The starting design was an antibody Fv directed at the divalent-cation tolerance protein CutA from Comamonadaceae. Its heavy-chain loops lay against a helix near the target's N-terminus and reached neighbouring strands and loops, while its light-chain loops spanned that helix and a second one.

Target: MQDRREDHILTVTTTVASLDQARALAALIMDRRLAACVQLDAIAASLYRWQGELCEEPEVRLSIKTVPGQEAALEALFAQHHPYELPQFLAGTQAASAAYARWVREAVISG

Starting design: VH: QVQLQQSGPRLVRPSQTLSLTCAISGDSITNVDYSWNWIRQSPSRGLEWLGYTNYQRRWRNDYAVSVKSRITVNPDTSRNQFTLQLNSVTPEDTALYYCARLYLYGAKFYWGQGTLVTVSS VL: QSALTQPASVSGSPGQSITISCTGTSSDNVDIDLVSWYQQHPDKAPKVLLYYANKRPSGVSSRFSGSKSGNTASLTISGLQAEDQADYHCSSLVGFMVVVFGGGTKLTVL

In silico complex, binder last:
């Protein structure tokens, strides 16, 4: 079975503290055409250690569907607009159906 | 419905510290979706953003470069208010001072009533 | 030298449409998508007219509309009325909650 590189999308995930923070960041991503879609999911609780303390807080996840090559633009947007001092930036490629991959490519700015 | 009530002296002598207080009702100063800001206005400079405090797991501050060496914006969670302290003032600091809430979504301000502060001997 | 440039003044007659521009420089990290517009009458605090370049808060007349193109956001006032005579300010972000204002525009209704 032949590997179809153009049928791969880039998924980037991050988290923020509230739905309004998530909506604000997602709107910038979509306005700049850096993604075809940003999905927002409620996280009931994130447990983590920060500066020696165990923290437990609800969060909102952004799942950003875009194309390979947009990592640097998204990192720059996070540096300017992400509310966290150390934002999550997790990136991975995923095989997609040809129709979906094409839709994603067409929605994102050329370059 | 949010309301911002400003208080503080209207006359400050040169070299002293200008101190203003903004009391918040209808919102919490720890709401992560808002920052709490000071803005001033003069005929020569128009609107000039000075700085903010914002709660994101801890208090964060950032200040305009023009005043960064002299300014502090402090939250007070127990009183649900925040203060401006501007050190070493000169007559060029004479201005109408506003406190304002910035909503992160859309970056829009809600403004207090304003306090005219004169810096003069 | 603000990172946002506005014309110092504009004028129009009742019933006309006028446009006020707010232009960012490409080197200052101004986010033109996050432009807000404020109306300020004499001796009053500014009042938000638009945010996110083109969104209107509840209670703001549909005569106020916003658009953007390239590095410029625009406020359009249609059906100009005498009470529209005021100062108009744009603002945007240059960092996380770090704000810059334009120099302001005086609108005169003739």
């Amino acid at each position: 079975m032949q590997d179809r590189r153009e049928d791969h999308i880039l998924t980037v995930t991050t988290t923020v503290a509230s739905l309004d923070q998530a909506r604000a960041l997602a709107a910038l991503i979509m306005d700049r055409r850096l993604a075809a879609c940003v999905q927002l999911d409620a996280i009931a609780a994130s447990l983590y250690r920060w500066q020696g303390e165990l923290c437990e807080e609800p969060e909102v996840r952004l799942s950003i569907k875009t194309v390979p090559g947009q990592e640097a633009a998204l990192e720059a947007l996070f540096a300017q607009h992400h509310p966290y001092e150390l934002p999550q930036f997790l990136a991975g490629t995923q095989a997609a159906s040809a129709a979906y991959a094409r839709w994603v490519r067409e929605a994102v700015i050329s370059g | 419905q949010v309301q911002l009530q400003q208080s503080g002296p209207r006359l400050v002598r040169p070299s002293q510290t200008l101190s203003l207080t903004c009391a918040i009702s209808g919102d919490s100063i720890t709401n992560v979706d808002y920052s709490w800001n000071w803005i001033r206005q003069s005929p020569s400079r128009g609107l000039e953003w000075l700085g903010y405090t914002n709660y994101q797991r801890r208090w964060r501050n950032d200040y305009a470069v023009s005043v960064k060496s002299r300014i502090t914006v402090n939250p007070d969670t127990s009183r649900n208010q925040f203060t401006l302290q501007l050190n070493s003032v000169t007559p060029e600091d004479t201005a109408l001072y506003y406190c304002a809430r910035l909503y992160l979504y859309g970056a829009k301000f809600y403004w207090g009533q304003g306090t005219l502060v004169t810096v003069s001997s | 030298q603000s990172a946002l440039t506005q014309p110092a003044s504009v004028s129009g007659s009742p019933g006309q449409s006028i446009t006020i521009s707010c232009t960012g420089t490409s080197s200052d990290n101004v986010d033109i998508d996050l432009v807000s517009w404020y109306q300020q009458h004499p001796d009053k605090a500014p009042k938000v007219l638009l945010y996110y370049a083109n969104k209107r808060p509840s209670g703001v007349s549909s005569r106020f509309s916003g658009s953007k193109s390239g590095n410029t956001a625009s406020l359009t006032i249609s059906g100009l009325q005498a009470e529209d005579q005021a100062d108009y300010h744009c603002s945007s972000l240059v960092g996380f909650m770090v704000v810059v204002f334009g120099g302001g525009t005086k609108l005169t209704v003739l």

With each chain numbered sequentially, heavy-chain contacts centred on target Asp20, Gln21 and Ala24, and light-chain contacts on target Leu28, Arg32, Gln80 and His81. All structures and binding effects here were computed, and confirming them would take experiments.

## Design 1

The change combining heavy-chain p.Leu104Lys and light-chain p.Val94Tyr was predicted to hurt binding relative to the starting design, the initial reference. The leucine, in CDR-H3, had rested against target Gln21 and Ala24, while the valine, in CDR-L3, had grazed target Gln80. The variant could not be placed reliably, and either the added charge or the added bulk may have been responsible.

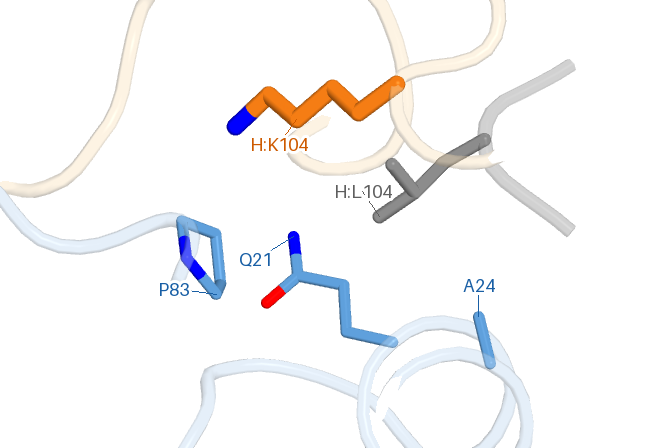
Heavy-chain p.Leu104Lys, with the old side chain gray, the new one orange, and target Gln21, Ala24 and Pro83 blue. Here and below, any dashes link polar atoms that lie close in one sampled model; a bond that most other predictions lack is treated as absent in the text.

## Design 2

The binder bearing heavy-chain p.Arg60Lys performed like the reference in the prediction and was not adopted. Both side chains hydrogen-bonded from CDR-H2 to the backbone of target Pro83, suggesting that either long, basic donor could serve.

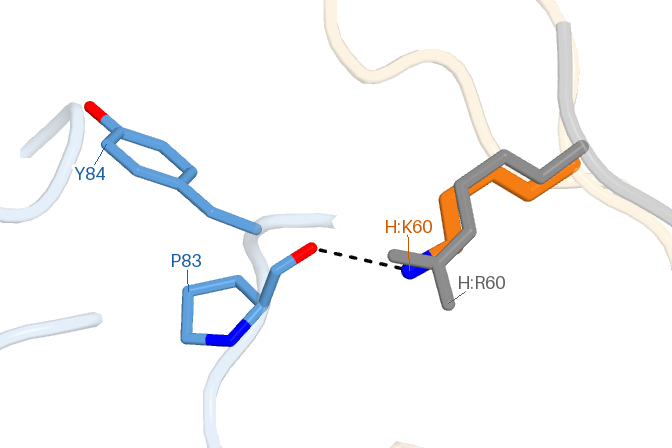
Heavy-chain p.Arg60Lys beside target Pro83 and Tyr84.

## Design 3

The heavy-chain p.Asp33Tyr variant lost a great deal of predicted affinity. In CDR-H1, the aspartate had hydrogen-bonded to target Ser18 and lain against target Asp20 despite their shared charge. An aromatic ring may have been too large for this polar spot, although no dependable bound structure emerged to show it.

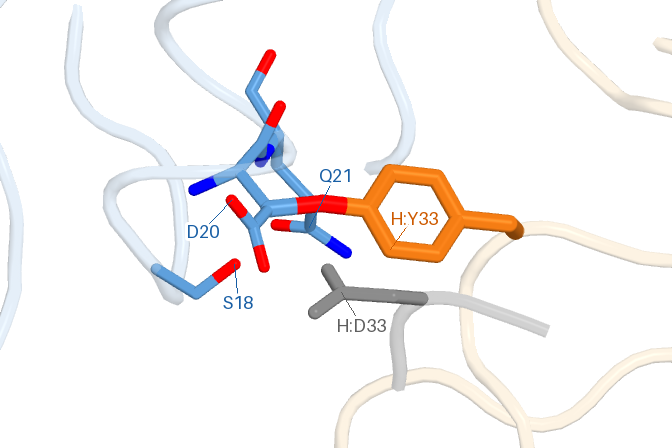
Heavy-chain p.Asp33Tyr with target Ser18, Asp20 and Gln21.

## Design 4

The heavy-chain p.Val32Gly change was computed to be neutral for binding, so the reference stood. This CDR-H1 position lost its backbone hydrogen bond to target Gln21. Heavy-chain Asp33 gave up packing against target Asp20 but bonded to that glutamine, perhaps compensating.

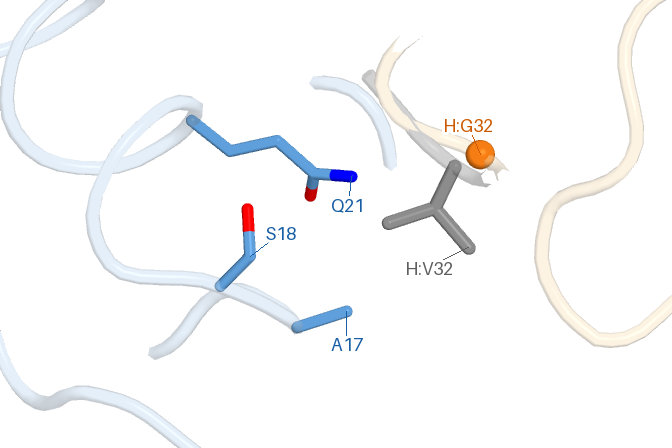
Heavy-chain p.Val32Gly near target Ala17, Ser18 and Gln21.

## Design 5

The binder bearing light-chain p.Leu93Ile and p.Gly95Ser was predicted to outperform the reference and replaced it. In CDR-L3, isoleucine only brushed target His81, as leucine had, whereas serine settled against target Gln80, which glycine had scarcely reached. Light-chain Val94 gained a backbone hydrogen bond to the same glutamine, and light-chain Phe96 left target His82. Serine may have steadied the loop, but neither substitution was tested alone.

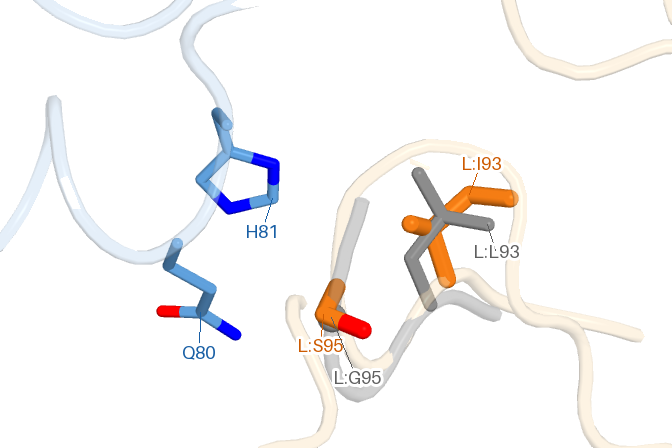
Light-chain p.Leu93Ile and p.Gly95Ser with target Gln80 and His81.

## Design 6

The variant with heavy-chain p.Arg60Lys and light-chain p.Asn29Gly roughly kept its predicted affinity and was not carried forward. This time the lysine only skimmed target Pro83, losing the hydrogen bond. In CDR-L1, glycine preserved the bond to target Gln80, which came from the binder's backbone and needed no side chain.

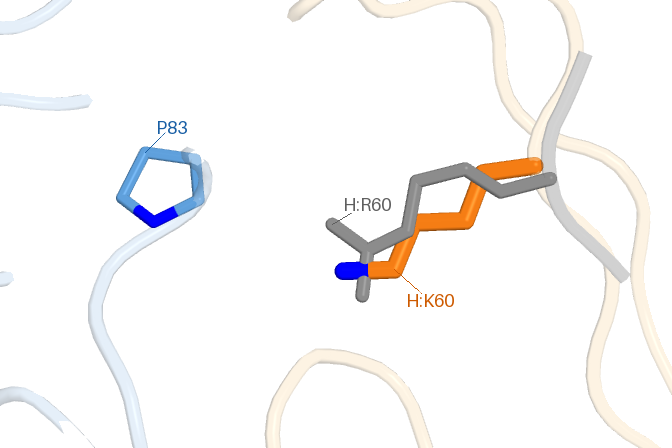
Heavy-chain p.Arg60Lys next to target Pro83.

## Design 7

The change pairing light-chain p.Asp31Tyr and p.Phe96His hurt modelled binding. The CDR-L1 aspartate had formed a salt bridge with target Arg32 and a hydrogen bond to target His81, while the CDR-L3 phenylalanine had leaned on target His81 and Pro83. Removing the negative charge was a plausible cost, but the variant's placement was uncertain and the two effects could not be separated.

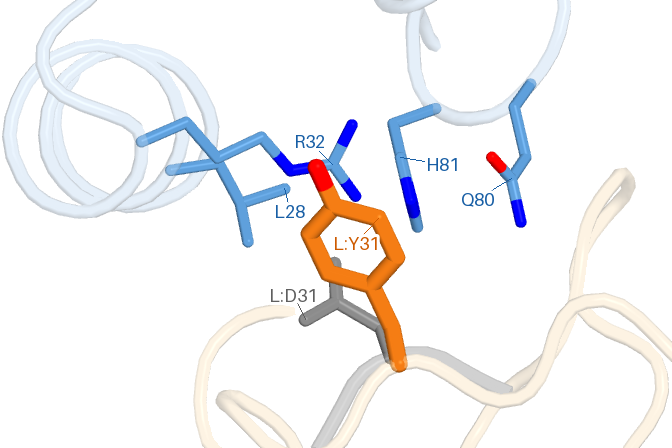
Light-chain p.Asp31Tyr, overlaid on the earlier design's pose, with target Leu28, Arg32, Gln80 and His81.

## Design 8

The binder bearing heavy-chain p.Leu104Val outperformed the reference in the calculation, and the substitution was kept. Leucine had contacted target Gln21 and Ala24, whereas valine met target Asp20 and Gln21. The shorter hydrophobic side chain may have fitted the helix more comfortably, although light-chain Asn29 lost its bond to target Gln80 and the contacts alone did not explain the gain.

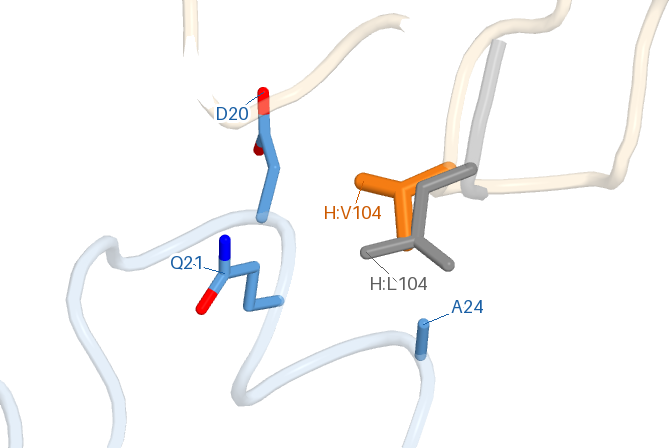
Heavy-chain p.Leu104Val with target Asp20, Gln21 and Ala24.

## Design 9

The heavy-chain p.Tyr105Leu variant gained predicted affinity and became the reference. In CDR-H3, tyrosine had lain along target Arg23 and Ala24. Leucine kept the alanine contact and reached target His81, bridging the two helices, which probably helped. Heavy-chain Val32 and Val104 also picked up target Ala17 and Ala24, respectively. Light-chain Asn29 recovered its bond to target Gln80, while light-chain Ser95 lost its packing there.

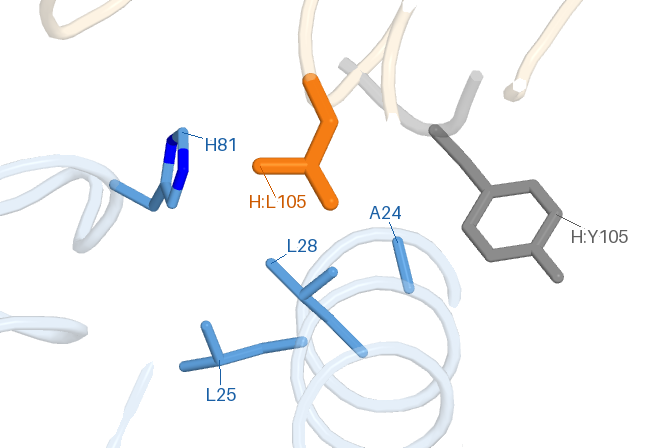
Heavy-chain p.Tyr105Leu, the old binder overlaid on the new pose, with target Ala24, Leu25, Leu28 and His81.

## Design 10

The light-chain p.Phe96Val change was predicted to hurt binding. The backbone hydrogen bond with target Gln80 survived, but side-chain packing moved from target Pro83 to His81 and His82. Heavy-chain Gln56 also lost its bond to target Gln21. Aromatic rings stack well against proline, and valine was probably too short to stand in.

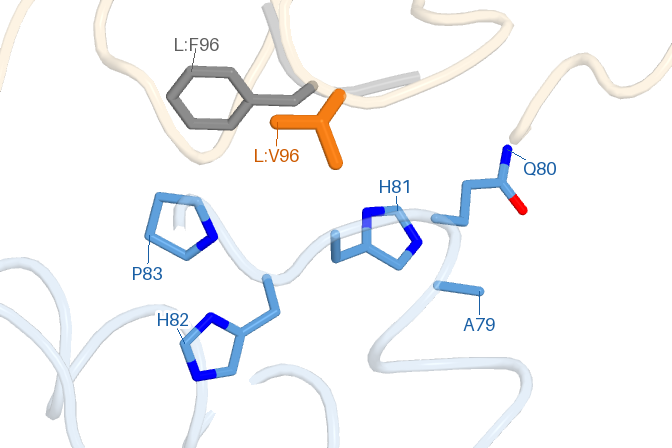
Light-chain p.Phe96Val along target Ala79 to Pro83.

## Design 11

The binder bearing heavy-chain p.Gln56His underperformed the reference by a wide predicted margin. The CDR-H2 glutamine had hydrogen-bonded to target Gln21, whereas histidine rested against target Tyr84. Heavy-chain packing with target Asp20, Ala24 and Glu85 also thinned. The rigid ring apparently could not reproduce the flexible amide's bonding geometry.

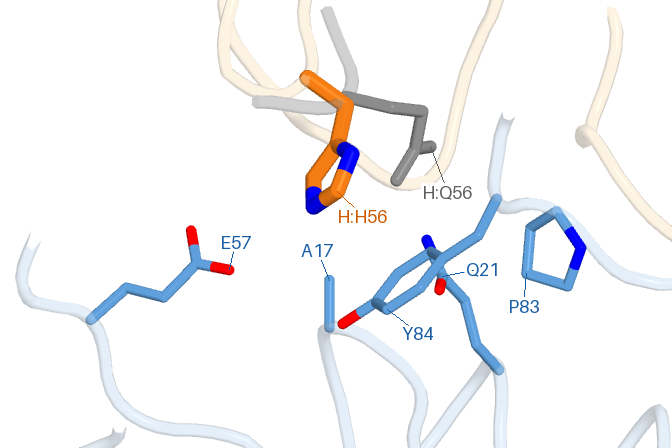
Heavy-chain p.Gln56His among target Ala17, Gln21, Glu57, Pro83 and Tyr84.

## Design 12

The variant with light-chain p.Asp31Glu and p.Phe96Ser lost computed affinity sharply. Glutamate retained the aspartate's contacts with target Arg32 and His81. Serine bonded to the backbone of target His82 but abandoned target Pro83, and heavy-chain Gln56 and Arg57 lost hydrogen bonds to target Gln21 and Tyr48, respectively. Losing the ring fitted the lesson of design 10, though the longer acid may also have contributed.

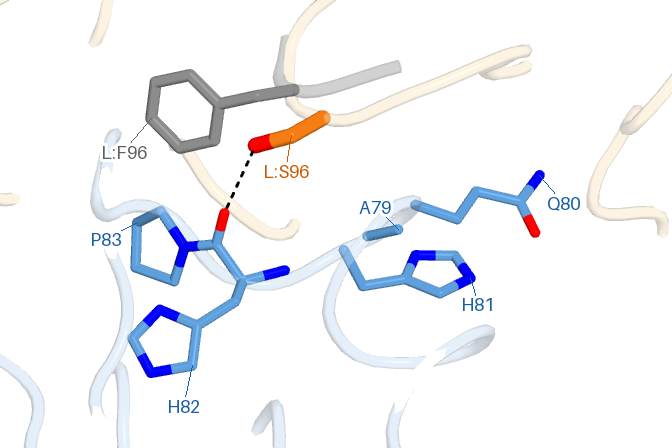
Light-chain p.Phe96Ser along target Ala79 to Pro83.

## Design 13

The heavy-chain p.Leu105Val change severely hurt predicted binding. Valine touched target Gln21 and Ala24 but no longer reached target His81, and neighbouring heavy-chain Tyr103 and Val104 lost some packing. Hydrophobicity alone seemed insufficient without the length to span both helices.

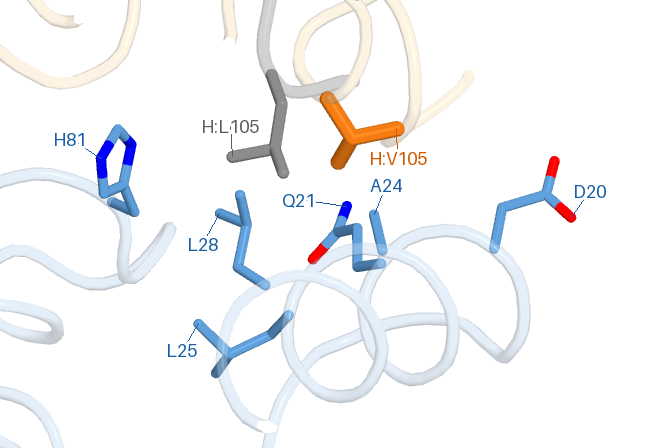
Heavy-chain p.Leu105Val with target Asp20, Gln21, Ala24, Leu25, Leu28 and His81.

## Design 14

The binder bearing heavy-chain p.Leu105Arg was computed to underperform the reference. Arginine traded leucine's contacts with target Ala24 and His81 for target Asp20 and Arg23. The loss of the bridge between helices, together with the closeness of two positive charges, probably accounted for the decline.

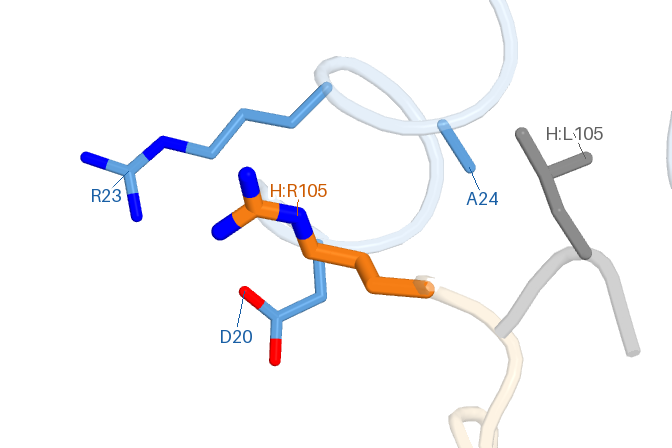
Heavy-chain p.Leu105Arg, the old binder overlaid on the new pose, with target Asp20, Arg23 and Ala24.

## What the predictions favored

Design 9 was the best of the series, ranking far above the start, with a moderately confident predicted interface. It carried light-chain p.Leu93Ile and p.Gly95Ser with heavy-chain p.Leu104Val and p.Tyr105Leu.

Final design: VH: QVQLQQSGPRLVRPSQTLSLTCAISGDSITNVDYSWNWIRQSPSRGLEWLGYTNYQRRWRNDYAVSVKSRITVNPDTSRNQFTLQLNSVTPEDTALYYCARLYVLGAKFYWGQGTLVTVSS VL: QSALTQPASVSGSPGQSITISCTGTSSDNVDIDLVSWYQQHPDKAPKVLLYYANKRPSGVSSRFSGSKSGNTASLTISGLQAEDQADYHCSSIVSFMVVVFGGGTKLTVL

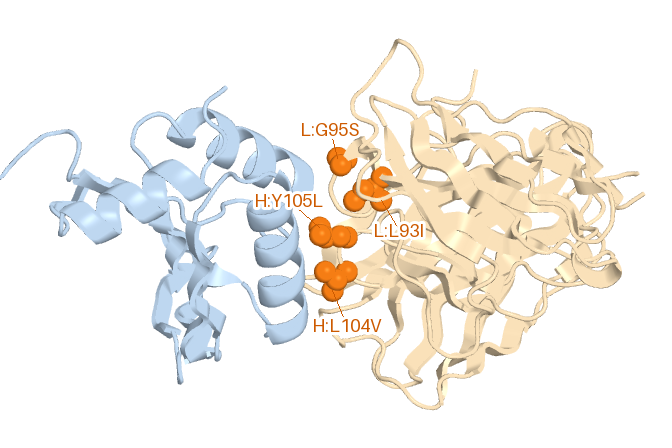
The final complex, with the target pale blue, the binder pale orange and side chains differing from the start as orange spheres.

At the target's helices, the predictions favored aliphatic side chains of particular sizes: compact heavy-chain Val104 against target Asp20, Gln21 and Ala24, and longer heavy-chain Leu105 between target Ala24 and His81. They also favored aromatic light-chain Phe96 on target Pro83, and light-chain Ile93 and Ser95 as a pair.

The preferred polar partners were heavy-chain Asp33 for target Ser18, heavy-chain Gln56 for target Gln21 and, less certainly, light-chain Asp31 for target Arg32. Heavy-chain Arg57 and Arg58 formed salt bridges with target glutamates but were never varied. Heavy-chain positions 32 and 60 and light-chain position 29 tolerated the substitutions tried.

The predictions argued against rings at heavy-chain positions 33 and 56, a small side chain at light-chain position 96, and a shorter, aromatic or positively charged replacement for heavy-chain Leu105.